# A nanobody against a helix-and-loop surface of Rrp6

A surface that mixes charged, polar and hydrophobic groups poses an awkward problem: a binder must cover the nonpolar parts while compensating the polar groups for the water they lose. The site considered here was of this kind, with arginines, amides and hydrocarbon side chains spread over helices and loops. It belonged to the exosome complex exonuclease Rrp6 of Schizosaccharomyces pombe, and the binder was a nanobody (VHH).

Target segment: GREALMIYRALHDWRDSVARKEDESVRYVLPNRLLIAIAASKPVEAADVFSISKQLTPIARMYVEDIVKVVQEAEKLYNEQ

Starting nanobody: EVKLVESGGGLVQPGGSLRLSCAASGFTFQDYAMGWYRQTPGKQRDLVADITSGGVTFYGDSVKGRFTISRDNTKNTVYLQMNSLKPEDTAVYYCAASMWLFGQEYDYWGQGTQVTVSS

Here is the predicted structure of the unmutated complex.
Amino acid sequence: GREALMIYRALHDWRDSVARKEDESVRYVLPNRLLIAIAASKPVEAADVFSISKQLTPIARMYVEDIVKVVQEAEKLYNEQ
Amino acid sequence: EVKLVESGGGLVQPGGSLRLSCAASGFTFQDYAMGWYRQTPGKQRDLVADITSGGVTFYGDSVKGRFTISRDNTKNTVYLQMNSLKPEDTAVYYCAASMWLFGQEYDYWGQGTQVTVSS
């Protein structure tokens, strides 16, 4: 739906910025299918991300709290429309 | 050391059903995403279905609503229930495993099992 699409776009942009910051490929920061699954599940805490996939890349694990923040901020924007 | 063994393939009439199984050993099954891919001669492998270690599923467009992927972590087995089979579903079906949720190359592949849908 539209909410999941907004979350997806926010995560996509966030992933690009982390990939540049860490000098890593976007796939290593957050694989596409995991990004899609996160956008659909709308985690509210890090444990929710791990419930989707028990293993995260080292970079995704380092930034797992940021991933949750990005999702929550996108949800907030969606709900304010 | 790692083995993915597919079973359940065969010949079936259009409209029929088959259930594929993939028994896994040699790795921590519950930590891996699992998937089914299929290939016809001369074509690239196509996604049929994926399931994350946490149970989130993805389907190829041509099989949505007809096929169901599931996993049983106590048996180290992933399943593909295939209903309403069509001749277009004829292919070799491969089981695959990936730690990083299919964003890249798969870590392990099975040998494949033939599914033939013929009237």

Residues were numbered sequentially along each chain, without an antibody numbering scheme. Each design was made from the best one so far, the current lead, and compared with it. Every structure described, and every gain or loss, was a computational estimate and not a measurement.

## Position 100 in CDR3 and position 53 in CDR2

W100H lowered computed binding relative to the starting nanobody. The mutation replaced a large indole in CDR3 with a smaller, more polar imidazole. Neither version could be placed reliably on the target, so no contact explained the loss, and the start remained the current lead.

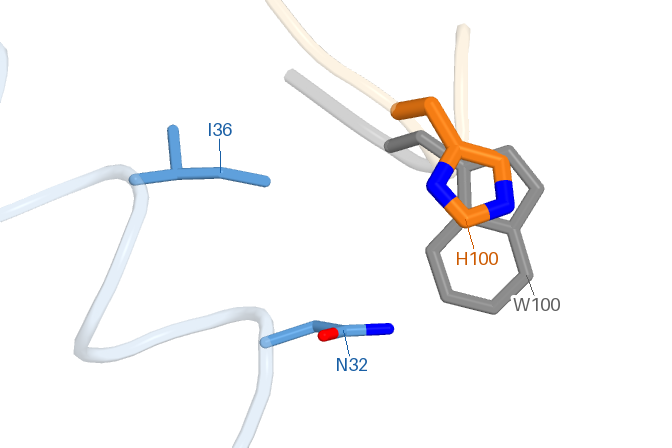
W100H near target Asn32 and Ile36, with the old binder laid onto the new pose, the old side chain in gray, the new one in orange and target residues in blue. Throughout, dashed lines are the polar contacts of just the one model drawn; the text goes by what most predictions agree on, which may be fewer bonds.

S53W, in CDR2, probably underperformed in silico. A small hydroxyl side chain gave way to a bulky ring system, but the binding geometry was uncertain before and after, leaving the cause open. The nanobody kept Ser53.

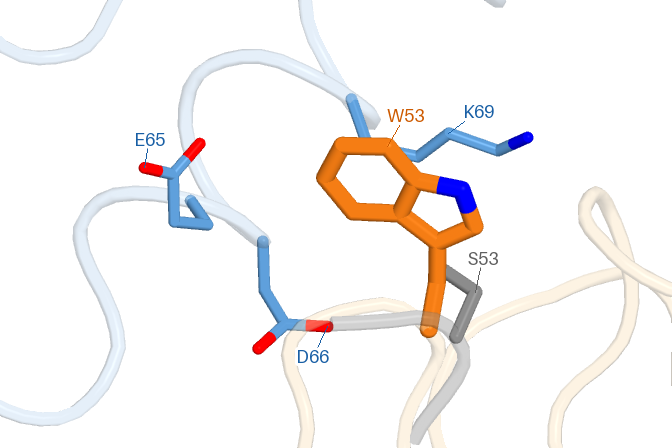
S53W with target Glu65, Asp66 and Lys69, the old binder superimposed on the new pose.

The mutation W100V was computed to be unfavorable. Valine offered a short, branched hydrocarbon in place of a broad aromatic face. Again there was no dependable arrangement to interpret, and the start was retained.

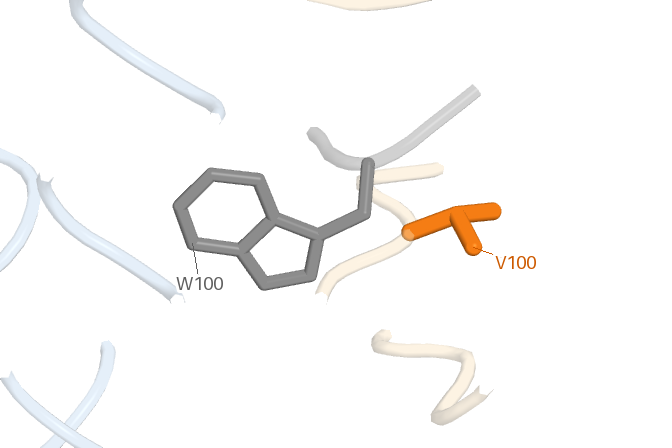
W100V with the old binder laid onto the new pose and no target residue near enough to draw.

With W100Y, the modelled interface improved, and this design became the current lead. Where the tryptophan version had lacked a defined placement, the nanobody's Tyr100 rested against Gln55, Leu56 and Thr57 in a target loop. Since histidine and valine had both fallen below tryptophan, neither smaller size nor aromaticity alone accounted for the gain. The phenol ring plausibly had the shape and reach to fit this loop.

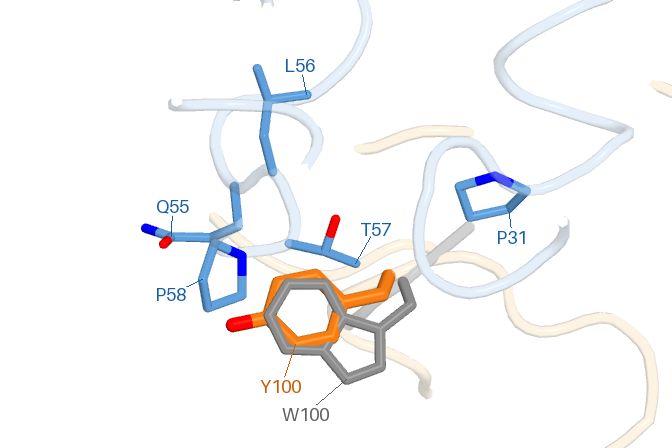
W100Y among target Pro31, Gln55, Leu56, Thr57 and Pro58.

## CDR1 and CDR2 along target residues 52 to 55

Computed binding went down sharply with Q30E/T52D. In the current lead, Gln30 of CDR1 only grazed target Lys54, whereas Thr52 of CDR2 lay against target Ile52 and hydrogen-bonded to its backbone. With both positions acidic, the nanobody lost its defined placement and the design was dropped. A carboxylate would be costly to bury beside isoleucine, which made T52D the likelier cause, although the mutations were not separated.

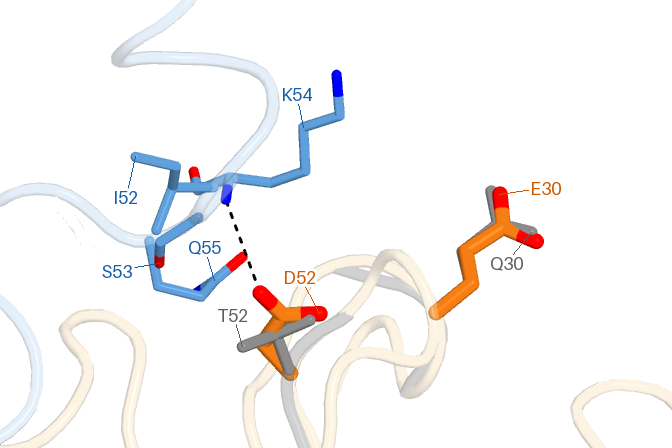
Q30E/T52D with target Ile52, Ser53, Lys54 and Gln55, the old binder overlaid on the new pose.

D31L also underperformed in silico by a wide margin. Asp31 of CDR1 had contacted target Gln55, and the leucine variant could not be positioned with confidence. A polar side chain may have suited the neighborhood of that amide better than a hydrocarbon, though this contact alone hardly explained so large a loss. Asp31 stayed.

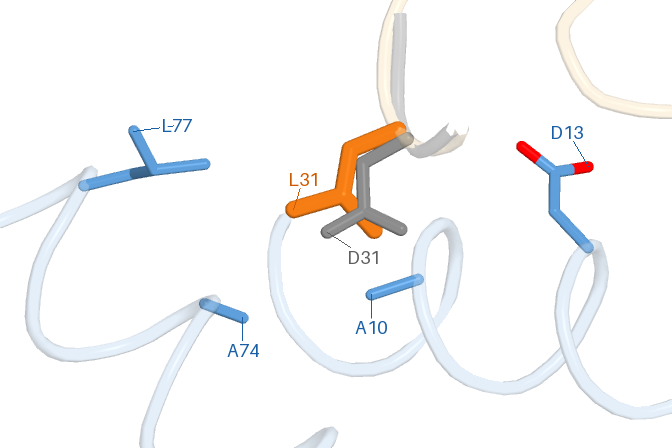
D31L with target Ala10, Asp13, Ala74 and Leu77, the old binder laid onto the new pose.

## CDR3 around target Arg27

L101F/E105D was computed to be favorable, and both mutations were carried forward. The nanobody's Leu101 had leaned on target Arg33, while Phe101 instead met target Arg27, Tyr28, Pro31 and Thr57. Nearby in CDR3, Glu105 had scarcely reached target Arg27, but Asp105 formed a salt bridge with it. A flat ring packs well against proline and tyrosine, and the shorter acid may have presented its charge more suitably. Either mutation, or both, could have produced the gain.

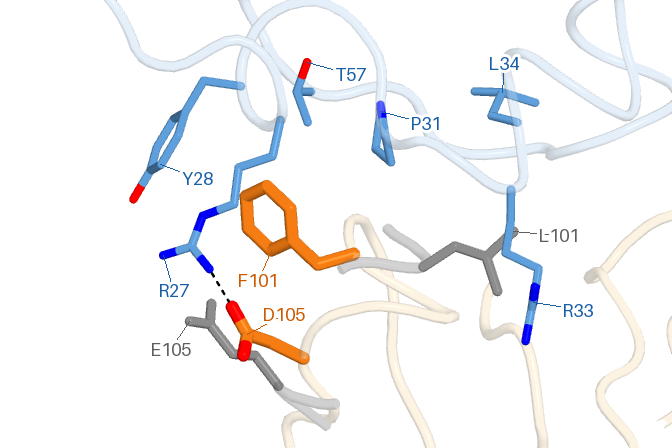
L101F/E105D with target Arg27, Tyr28, Pro31, Arg33, Leu34 and Thr57.

## CDR2 beside target Ile52

The modelled interface deteriorated greatly with G54S. Gly54 of the nanobody had shared a backbone-to-backbone hydrogen bond with target Ile52, and serine left no reliable binding geometry. Serine has the same backbone groups, so the difficulty presumably lay in the added side chain, which could crowd a close approach or disfavor a conformation open to glycine. The current lead was unchanged.

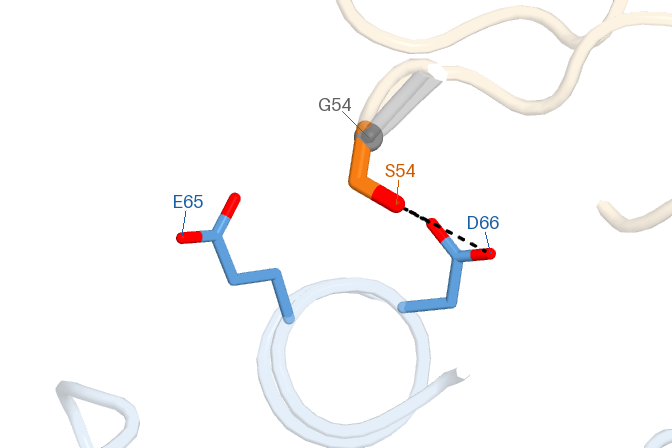
G54S with target Glu65 and Asp66, the old binder superimposed on the new pose.

G54N likewise sent computed binding far down and was set aside. The arrangement that had paired the CDR2 backbone with target Ile52 gave way to an uncertain one. Asparagine often substitutes for glycine in turns, so this result suggested that lack of room mattered, perhaps alongside backbone conformation.

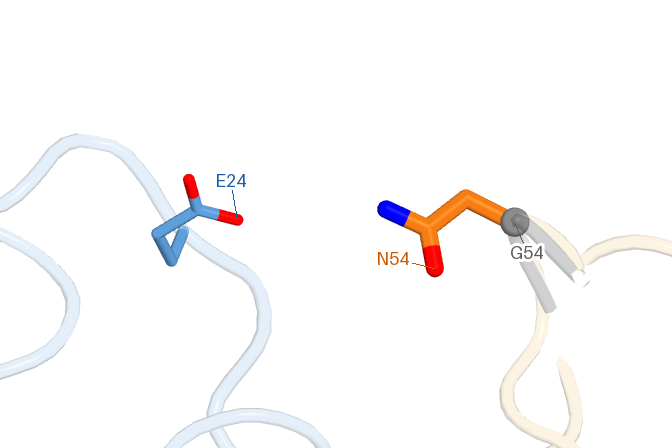
G54N with target Glu24, the old binder overlaid on the new pose.

## CDR3 across the target's loop and helices

Y100I/D105W was computed to be strongly unfavorable, and the current lead stood. The design removed both the ring that had covered target Gln55, Leu56 and Thr57 and the carboxylate that had paired with target Arg27. No trustworthy placement remained. Isoleucine lacks a flat face and tryptophan lacks a negative charge, so either could have been responsible.

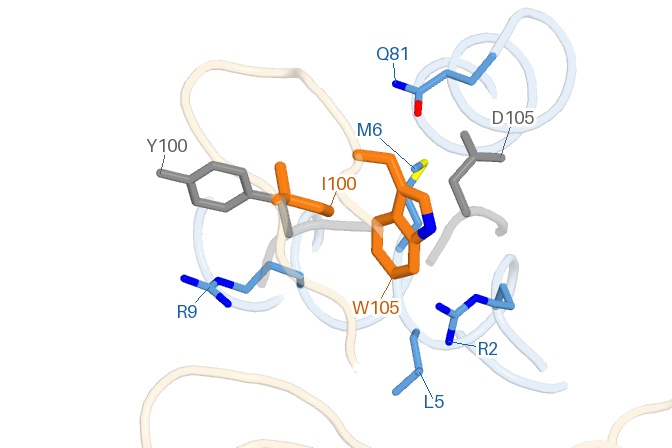
Y100I/D105W with target Arg2, Leu5, Met6, Arg9 and Gln81, the old binder laid onto the new pose.

F102W/Q104E outperformed the current lead in silico and replaced it. The nanobody's Phe102 had sat against target Arg33, and the larger Trp102 kept that contact while extending to target Leu34. Its Gln104 had merely brushed target Arg27, Pro31 and Asn32, whereas Glu104 settled against Asn32 and hydrogen-bonded to it. An indole can cover more nonpolar surface than a phenyl ring, and a carboxylate is a good acceptor for an amide. Both may have helped, but their shares were not resolved.

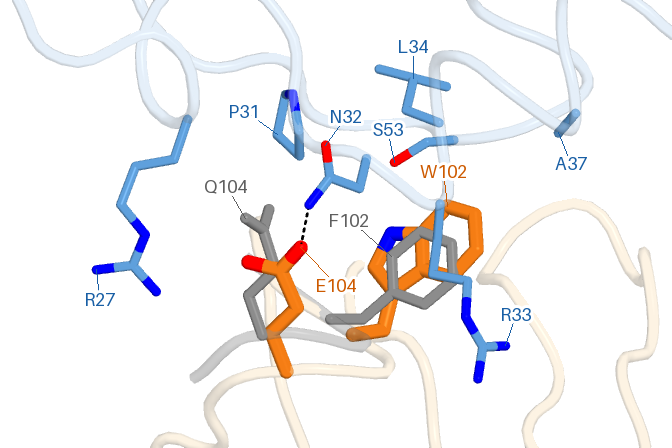
F102W/Q104E with target Arg27, Pro31, Asn32, Arg33, Leu34, Ala37 and Ser53.

## CDR2 and CDR3 between target Arg33 and Gln55

G54L/Y100S caused a steep fall in computed binding and was not kept. The nanobody's Gly54 had bonded to the backbone of target Ile52, and its Tyr100 had lain along target Gln55 to Thr57. The variant had no well-defined position. Adding bulk at the glycine and removing the ring both echoed earlier losses, and neither could be singled out.

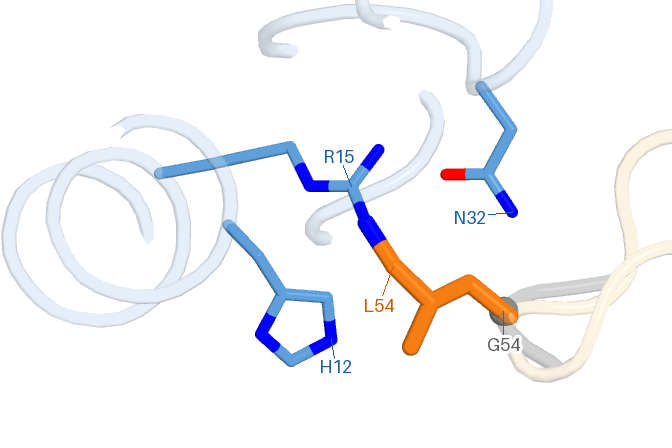
The G54L mutation with target His12, Arg15 and Asn32, the old binder superimposed on the new pose.

Under D50Y/S53L, the modelled interface deteriorated severely. In CDR2, Asp50 had formed a salt bridge with target Arg33, while Ser53 had touched target Lys54 and hydrogen-bonded to its backbone. The double mutant could not be placed reliably and was discarded. Loss of the charge, loss of the serine hydroxyl or the added bulk could each have contributed.

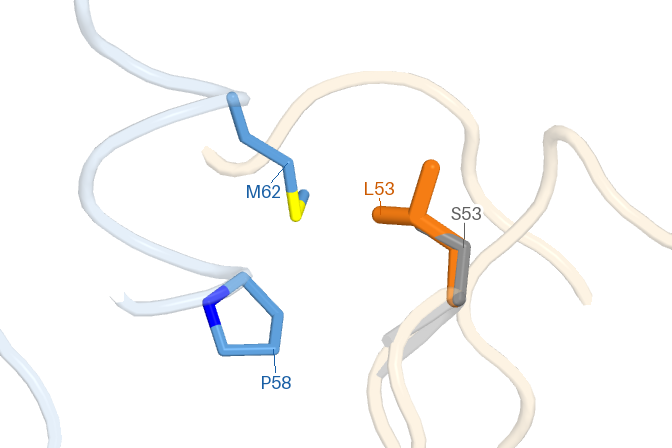
The S53L mutation with target Pro58 and Met62, the old binder overlaid on the new pose.

M99H/F101Y underperformed heavily in silico, leaving the current lead in place. The nanobody's Met99 had rested on target Gln55, and His99 kept that contact and added a hydrogen bond. Phe101 had occupied the patch of target Arg27, Tyr28 and Pro31, but Tyr101 lay against target Arg33 and Leu34, hydrogen-bonding to the arginine.

The nanobody also shifted as a whole. Its Tyr100 gained target Pro58, and its Trp102 left target Arg33 for Tyr28 and Thr57. Its Asp31 and Thr52 lost their packing against target Gln55 and Ile52, respectively. The new hydrogen bonds apparently did not repay this rearrangement, which could not be assigned to either mutation alone.

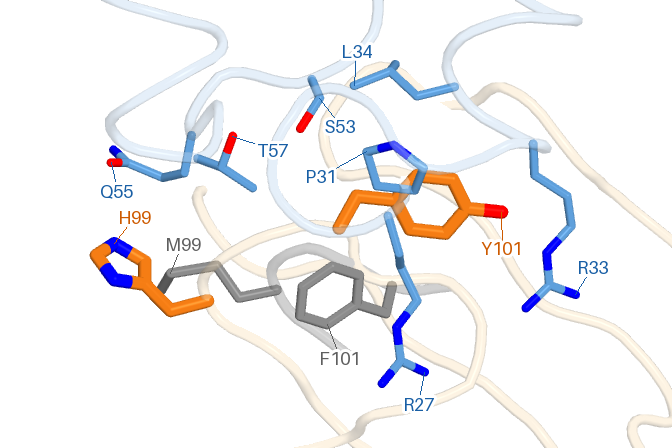
M99H/F101Y with target Arg27, Pro31, Arg33, Leu34, Ser53, Gln55 and Thr57.

## The assembled interface

The best design of the series carried W100Y/L101F/F102W/Q104E/E105D, all in CDR3. It far outperformed the start in silico, and its interface was predicted with moderate confidence.

Final nanobody: EVKLVESGGGLVQPGGSLRLSCAASGFTFQDYAMGWYRQTPGKQRDLVADITSGGVTFYGDSVKGRFTISRDNTKNTVYLQMNSLKPEDTAVYYCAASMYFWGEDYDYWGQGTQVTVSS

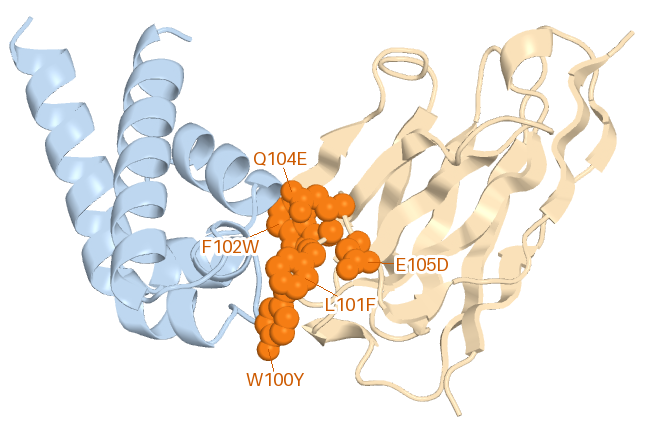
The whole final complex, with the target pale blue, the nanobody pale orange and side chains that differ from the start as orange spheres.

The predictions favored a CDR3 with an aromatic center followed by acidic residues. Tyr100 covered target Gln55 to Thr57, Phe101 met target Arg27, Tyr28 and Pro31, and Trp102 lay on target Arg33 and Leu34. Glu104 supplied a hydrogen bond to target Asn32, and Asp105 a salt bridge to target Arg27. Of these five gains in side chain, only Tyr100 was examined alone.

In CDR2, the predictions favored Asp50 opposite target Arg33, and the small residues Thr52, Ser53 and Gly54 bonding to the target backbone at Ile52 and Lys54. The nanobody's Val56 and Phe58, never varied, contacted target Ile52 and Arg33, respectively, while its Asp31 and Met99 both met target Gln55.

The clearest things to avoid in the binder, by these estimates, were a side chain at position 54, leucine at 31 and departures from tyrosine at 100. Paired mutations also argued against trading the salt-bridging acids for aromatic rings, and against gaining hydrogen bonds at the expense of the packing around them.